# Side-chain changes in a minibinder against a cyanobacterial response regulatory domain

The target is a response regulatory domain-containing protein from Cyanobacteriota, and the sequence used may be one domain of it. Its binding site is largely helical, with a nonpolar patch formed by Leu24, Cys27, Ala31 and Leu117, and acidic residues that include Asp20, Glu30 and Asp118.

Target sequence: MNSSKFSEQPIVLAVDDSIDNLTLMECQLEAVTSCAVVTATTGQAALQLAQHQLPDLILLDILLPDLSGIEVARQLRQFALTAKIPIVALTALARDEDRDRILSAGCNDYLSKPYDLDDLFEVVTRHLPQHSLL

Starting binder, 81 residues: MSEEEKRRALIKRTIRFLKNPVKEAKKYYKRAFKRLRKEAKKAGGVTKERILKKIKMKKRTKKKLLEVLRWKIREKEALLQ

Structure prediction before any mutation:
């Protein structure tokens, strides 16, 4: 059995420009889900991976080096294959104006930084199938 | 600095980075259990049962998170061999 065979598992796409943050997010997701995790460090990579992998959930940092996460969310909503994928925005600032922009771009939820494992688990349980949760 | 030296420095930085979440997770869960056990002593019936289930779930997720973090650190340390 190929242990890297993820086609039968939910896929979470995690997008953050920091490899350290992505490594931590992978550990956190592994602790609370049975999902496969794919990662991207840029908005362009996130768009490409979302279209090719069709993840079941996207955790999307708003601050990215090439595209705003808001623009990434907007583009995902315009492409038919990715238009309904749940998007959770990760943001350091959750002012009312920032929250409104995030939701208007088509994000389904947001998670304020800094967050702990319980915060991540709560938001993930709203958007992944029950059987993928640990 | 050579490419190998750069790679090793990045691996070492990631190891140092991951040790802090291990420490913070231990502190967080210690405080959470203390609070939840105190609440359970004051509660009765269905409310107490819910708190006890929450403690059990947090014990399981703490154990899994620490295992995953420690495994990742060991994996990165092996790359420095």
């Amino acid at each position: 059995m190929n242990s890297s065979k993820f086609s039968e598992q939910p896929i979470v796409l995690a997008v953050d420009d920091s490899i350290d943050n992505l490594t931590l997010m992978e550990c956190q997701l592994e602790a609370v889900t049975s999902c496969a995790v794919v990662t991207a460090t840029t908005g362009q990579a996130a768009l490409q991976l979302a279209q090719h992998q069709l993840p079941d959930l996207i955790l999307l940092d708003i601050l990215l080096p090439d595209l705003s996460g808001i623009e990434v969310a907007r583009q995902l909503r315009q492409f038919a294959l990715t238009a309904k994928i749940p998007i959770v925005a990760l943001t350091a600032l959750a002012r009312d104006e920032d929250r409104d922009r995030i939701l208007s771009a088509g994000c389904n939820d947001y998670l304020s930084k800094p967050y702990d494992l319980d915060d991540l688990f709560e938001v993930v349980t709203r958007h992944l199938p029950q059987h993928s949760l640990l | 600095m050579s490419e190998e030296e750069k790679r090793r420095a990045l691996i070492k930085r990631t190891i140092r980075f991951l040790k802090n979440p291990v420490k913070e997770a231990k502190k967080y869960y210690k405080r959470a259990f203390k609070r939840l056990r105190k609440e359970a002593k004051k509660a009765g019936g269905v409310t107490k049962e819910r708190i006890l289930k929450k403690i059990k779930m947090k014990k399981r997720t703490k154990k899994k998170l620490l295992e995953v973090l420690r495994w990742k650190i060991r994996e990165k340390e092996a790359l420095l061999q």

In helix 1 of the starting binder, Arg13, Thr14 and Phe17 met target Asp20, Leu18 lay against Thr23, Phe17 and Pro21 contacted Leu24, and Tyr28 hydrogen-bonded to Asp118. In helix 2, Lys58 paired with target Asp118, while Lys64, Leu65, Val68, Leu69 and Lys72 covered the area around target Cys27 and Ala31.

All structures and binding effects described here were computed and would need experimental confirmation. Each variant was made from, and compared with, the best design so far.

## T61G

The T61G change was predicted to diminish binding. Binder Thr61, in helix 2, had only grazed target Leu117, but the glycine variant could not be placed reliably on the target. So light a contact hardly explains the result, and glycine's tendency to loosen helices may have contributed. The change was not kept.

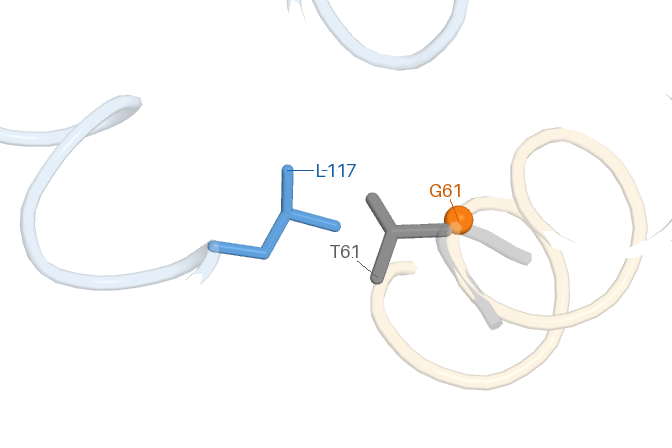
T61G near target Leu117, with the old side chain in gray, the new residue in orange and the target's residues in blue. The close-ups each come from a single predicted structure, whose polar contacts are dashed; the text goes by what most predictions agree on, which may be fewer bonds.

## T14L

T14L was expected to leave affinity about the same. In helix 1, binder Thr14 had hydrogen-bonded to target Asp20, whereas leucine rested against Ile19 and Asp20. The added packing may have offset the lost polar bond. Thr14 was retained.

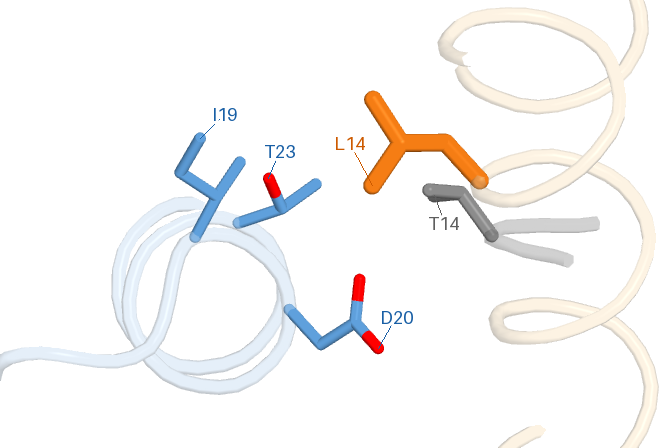
T14L with target Ile19, Asp20 and Thr23.

## K64T and L69V

The variant carrying K64T and L69V was predicted to be a greatly impaired binder. In helix 2, Lys64 had contacted target Ala31 and Leu69 had contacted Cys27, and no dependable binding mode emerged without them. Both replacements are shorter, β-branched and less suited to a helix, but their effects could not be separated. Neither was kept.

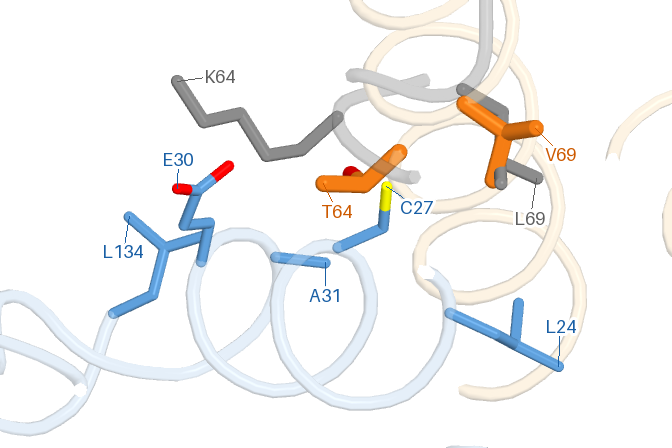
K64T and L69V with target Leu24, Cys27, Glu30, Ala31 and Leu134.

## L69E

With L69E, computed affinity declined steeply from the best design so far. Binder Leu69 had rested on target Cys27, and the glutamate variant's position on the target was uncertain. Burying a carboxylate against a nonpolar patch on an acidic surface was probably costly. Leucine stayed.

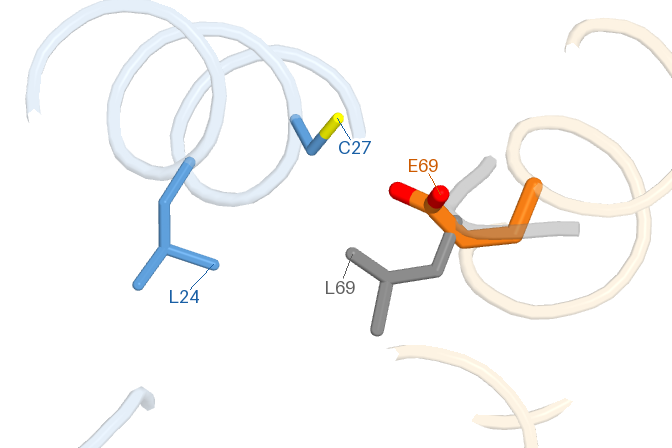
L69E, laid onto the earlier design's pose, with target Leu24 and Cys27.

## K64Q

Modelled binding after K64Q was worse than that of the best design so far. Binder Lys64 had lain against target Ala31, and glutamine gave no well-defined complex. Lysine offers a longer hydrocarbon stem and a positive charge suited to an acidic target, and either may have mattered. The change was discarded.

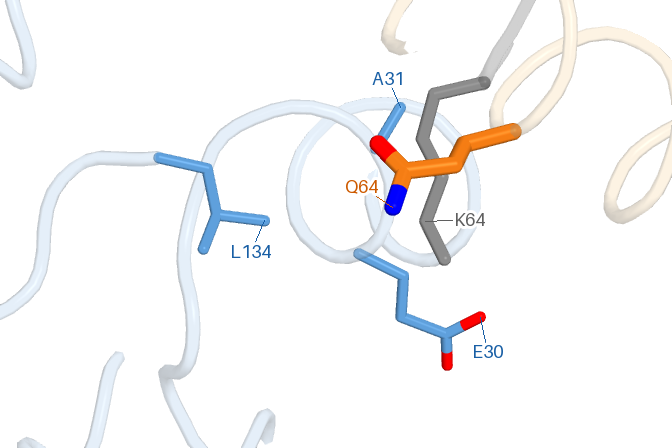
K64Q with target Glu30, Ala31 and Leu134.

## K58G

The predicted consequence of K58G was greatly weakened binding. Binder Lys58, in helix 2, had formed a salt bridge with target Asp118, and the variant lacked a reliable placement. Glycine removed the charge and may also have destabilized the helix. Lys58 was retained.

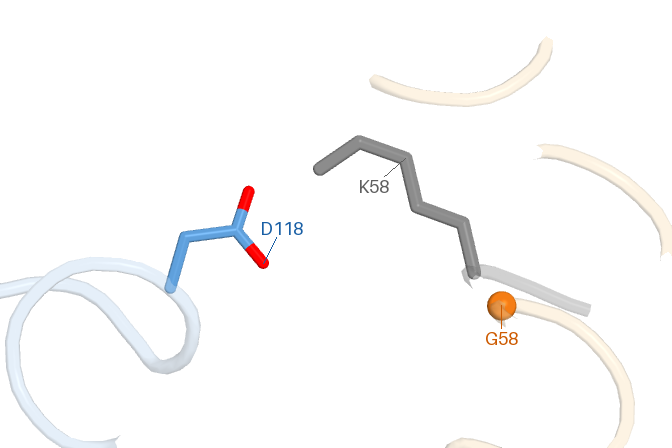
K58G with target Asp118.

## F17N and L65N

Together, F17N and L65N were predicted to diminish binding severely. Binder Phe17 had covered target Asp20 and Leu24, while Leu65 had sat among Gln28, Ala31 and Leu117. With small polar amides at both positions, no convincing complex was obtained. Lost nonpolar packing was a likely cause, though neither change could be blamed individually, and both were dropped.

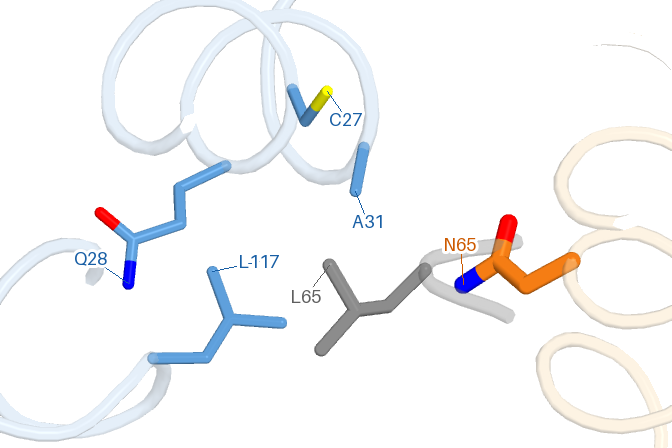
L65N, laid onto the earlier design's pose, with target Cys27, Gln28, Ala31 and Leu117.

## F17Y

F17Y was expected to lower affinity sharply. The ring of binder Phe17 had lain against target Asp20 and Leu24, and adding a hydroxyl left the binding mode unresolved. A polar group at the tip of the rigid ring may have lacked room or a hydrogen-bond partner. Phenylalanine stayed.

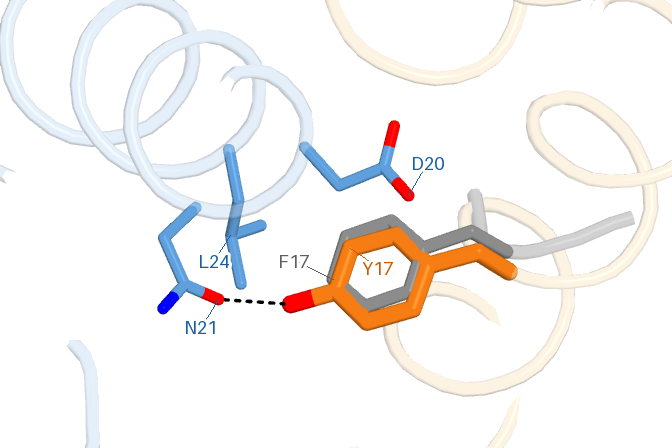
F17Y with target Asp20, Asn21 and Leu24.

## F17N and P21I

The variant carrying F17N and P21I was predicted to be a roughly equivalent binder. Both original helix 1 residues had contacted target Leu24. In a shifted pose, binder Asn17 hydrogen-bonded to target Asp20, and Ile21 leaned on Thr23.

Binder Lys58 gained a salt bridge with target Asp116, and Leu65 gained contact with Leu24 and Cys27. Meanwhile, binder Arg13, Leu18 and Tyr28 lost their respective interactions with target Asp20, Thr23 and Asp118. Gains and losses appeared to balance, and the pair was not carried forward.

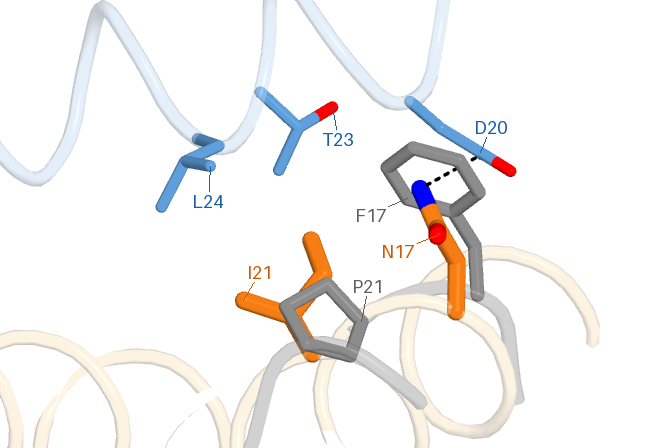
F17N and P21I, with the old binder laid onto the new pose, beside target Asp20, Thr23 and Leu24.

## V46S

With V46S, computed affinity showed no real departure from the best design so far. Neither valine nor serine at this helix 2 position made lasting contact with the target, which was consistent with the neutral result. The starting design remained the reference.

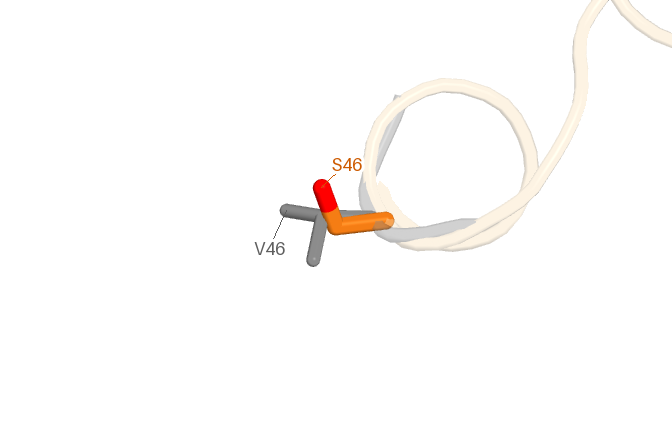
V46S, with the old binder laid onto the new pose and no target residue near enough to draw.

## W71R

Modelled binding after W71R was better than that of the best design so far. Binder Trp71, in helix 2, had made no persistent target contact, whereas arginine formed a salt bridge with target Glu30. The long, positively charged side chain apparently put an idle position to use at the acidic border of the site. W71R was carried forward.

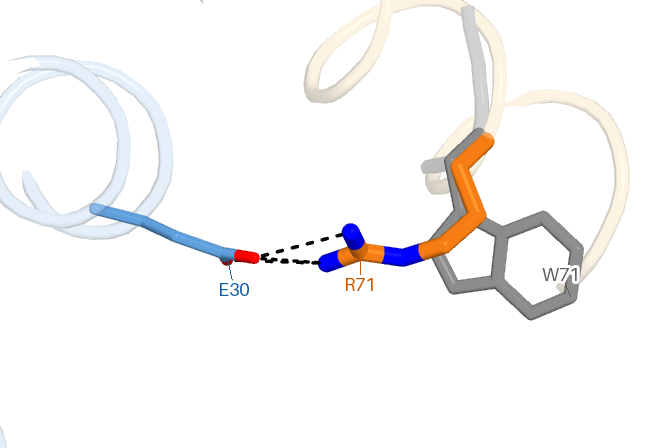
W71R with target Glu30.

## F17K

The predicted consequence of F17K, made on the W71R design, was weakened binding. Where binder Phe17 had covered target Asp20 and Leu24, lysine only brushed Asp20 and formed no salt bridge. Binder Leu65 gained contact with target Cys27, and Lys72 paired with Glu30, but these apparently did not make up for the lost ring. The change was not kept.

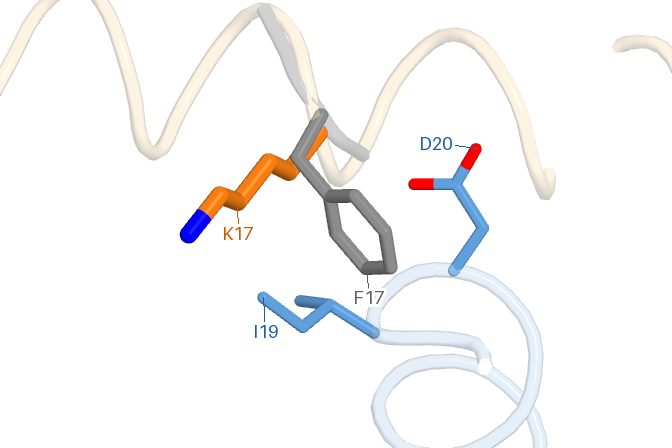
F17K, with the old binder laid onto the new pose, beside target Ile19 and Asp20.

## L18F and L65F

Together, L18F and L65F were predicted to diminish binding. Binder Phe18 kept the contact with target Thr23 and added Cys27, while Phe65 kept Gln28, Ala31 and Leu117 and added Leu24 and Cys27. Binder Phe17, Met57 and Lys58 also gained packing against target Thr23, Phe121 and Asp118, respectively.

The broader contacts did not explain the decline. One or both rings may have fitted only with strain, and both leucines were retained.

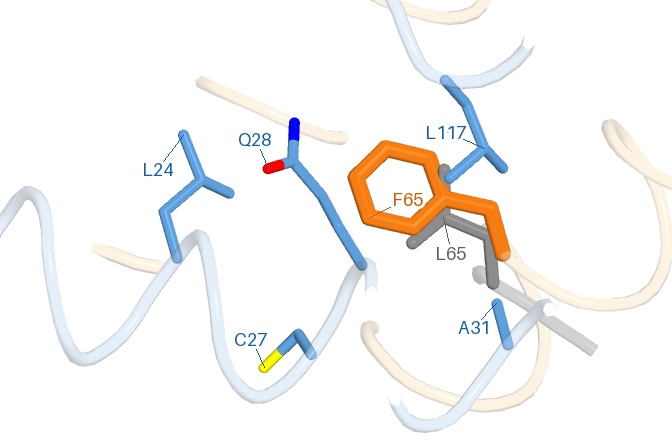
L65F with target Leu24, Cys27, Gln28, Ala31 and Leu117.

## Y28W and K58A

Y28W combined with K58A was expected to lower affinity greatly. Binder Tyr28 had lain against target Asp116 and hydrogen-bonded to Asp118, which also paired with binder Lys58. Without the hydroxyl and the charge, the variant had no trustworthy placement. The result echoed K58G, although the share due to tryptophan was unknown. Neither change was kept.

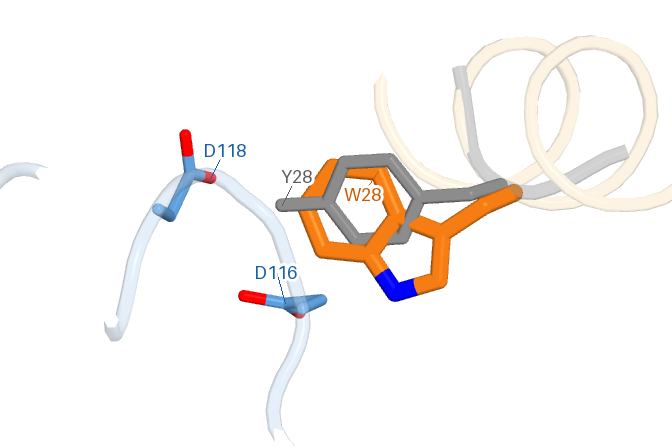
Y28W, laid onto the earlier design's pose, with target Asp116 and Asp118.

## P21V

The P21V variant was predicted to be an improved binder. Binder Pro21 had rested against target Leu24, which valine touched only lightly, and binder Met57 gained contact with target Phe121. Local packing did not account for the improvement. Replacing proline restores a backbone amide hydrogen and may have relaxed helix 1, although P21I had brought no net gain when paired with F17N. P21V was carried forward alongside W71R.

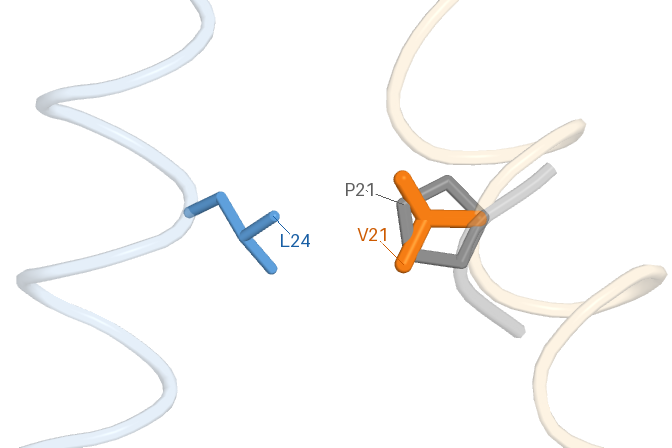
P21V with target Leu24.

## R13K

With R13K, computed affinity stayed about level with the best design so far. Both arginine and lysine at this helix 1 position formed a salt bridge with target Asp20, suggesting that either cation could serve. Binder Leu65 also picked up contact with target Ala31, without evident benefit. Arg13 was retained.

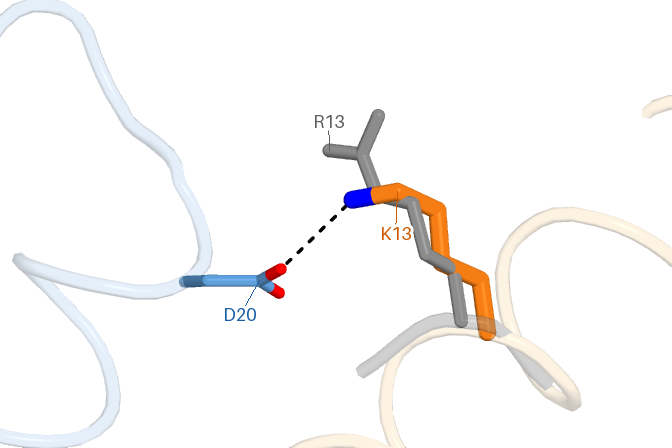
R13K with target Asp20.

## L69W

Modelled binding after L69W was far worse than that of the best design so far. Binder Leu69 had fitted against target Cys27, and no credible bound arrangement was found with tryptophan. The indole was probably too bulky. Taken with L69E and the variant containing L69V, this suggested a position sensitive to both shape and polarity. The change was discarded.

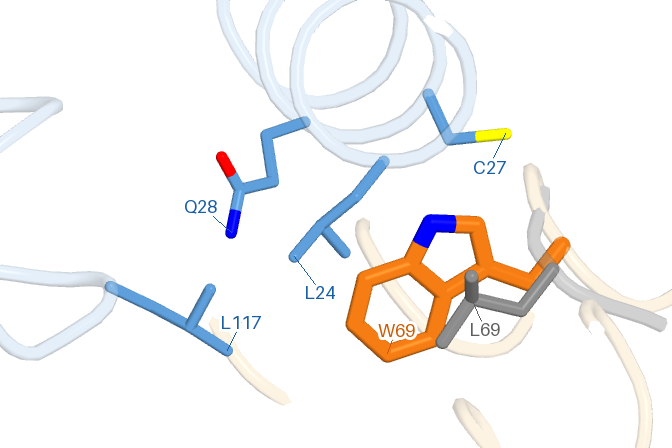
L69W with target Leu24, Cys27, Gln28 and Leu117.

## T61G and K72R

The predicted consequence of T61G with K72R was strengthened binding. In helix 2, binder Lys72 had contacted target Cys27. Arginine kept that contact, lay along Glu26 and formed salt bridges with Glu26 and Glu30. Binder Thr61 had by this stage packed against target Leu117, which glycine scarcely reached. Binder Met57 and Leu65 also lost their respective contacts with target Phe121 and Leu117.

Arginine's broad guanidinium group can span neighboring carboxylates, offering a plausible explanation, and T61G alone had been unfavorable in the starting design. However, K72R was never tested alone, so the gain could be assigned only to the pair. Both changes were kept.

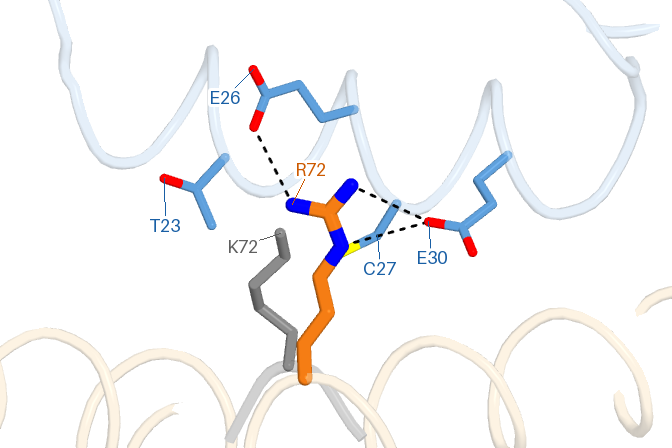
K72R with target Thr23, Glu26, Cys27 and Glu30.

## The resulting design

The best design overall carried P21V, T61G, W71R and K72R. It was predicted to bind far better than the starting design, and its interface was modelled with confidence.

Final sequence: MSEEEKRRALIKRTIRFLKNVVKEAKKYYKRAFKRLRKEAKKAGGVTKERILKKIKMKKRGKKKLLEVLRRRIREKEALLQ

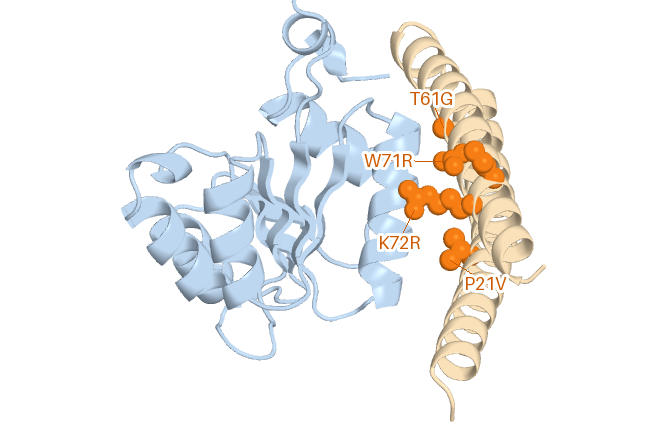
The whole final complex, with the target in pale blue, the binder in pale orange and the side chains that differ from the start as orange spheres.

## What this target wants from a binder

The predictions favored a closely fitted nonpolar center bordered by positive charges. At the center, they favored binder Phe17 against target Asp20 and Leu24, Leu65 against Cys27, Gln28 and Ala31, and Leu69 against Cys27. Binder Leu18 and Val68 completed the packing, though neither was varied alone.

Around the border, the favored binder residues were arginine or lysine at 13 for target Asp20, lysine at 58 for Asp116 and Asp118, and arginine at 71 for Glu30. Arginine at 72, introduced with Gly61, engaged target Glu26 and Glu30, and binder Tyr28 supplied a hydrogen bond to target Asp116. Lysine was preferred to glutamine at binder position 64, and valine to proline at 21.

The predictions argued against removing binder Lys58 or Lys64, placing tyrosine or lysine at 17, putting an acidic or bulky residue at 69, and enlarging both 18 and 65 to phenylalanine. Glycine at 61 was favorable only in combination. More contact did not by itself raise predicted affinity, which appeared to depend on side chains that fitted the center and reached the surrounding carboxylates.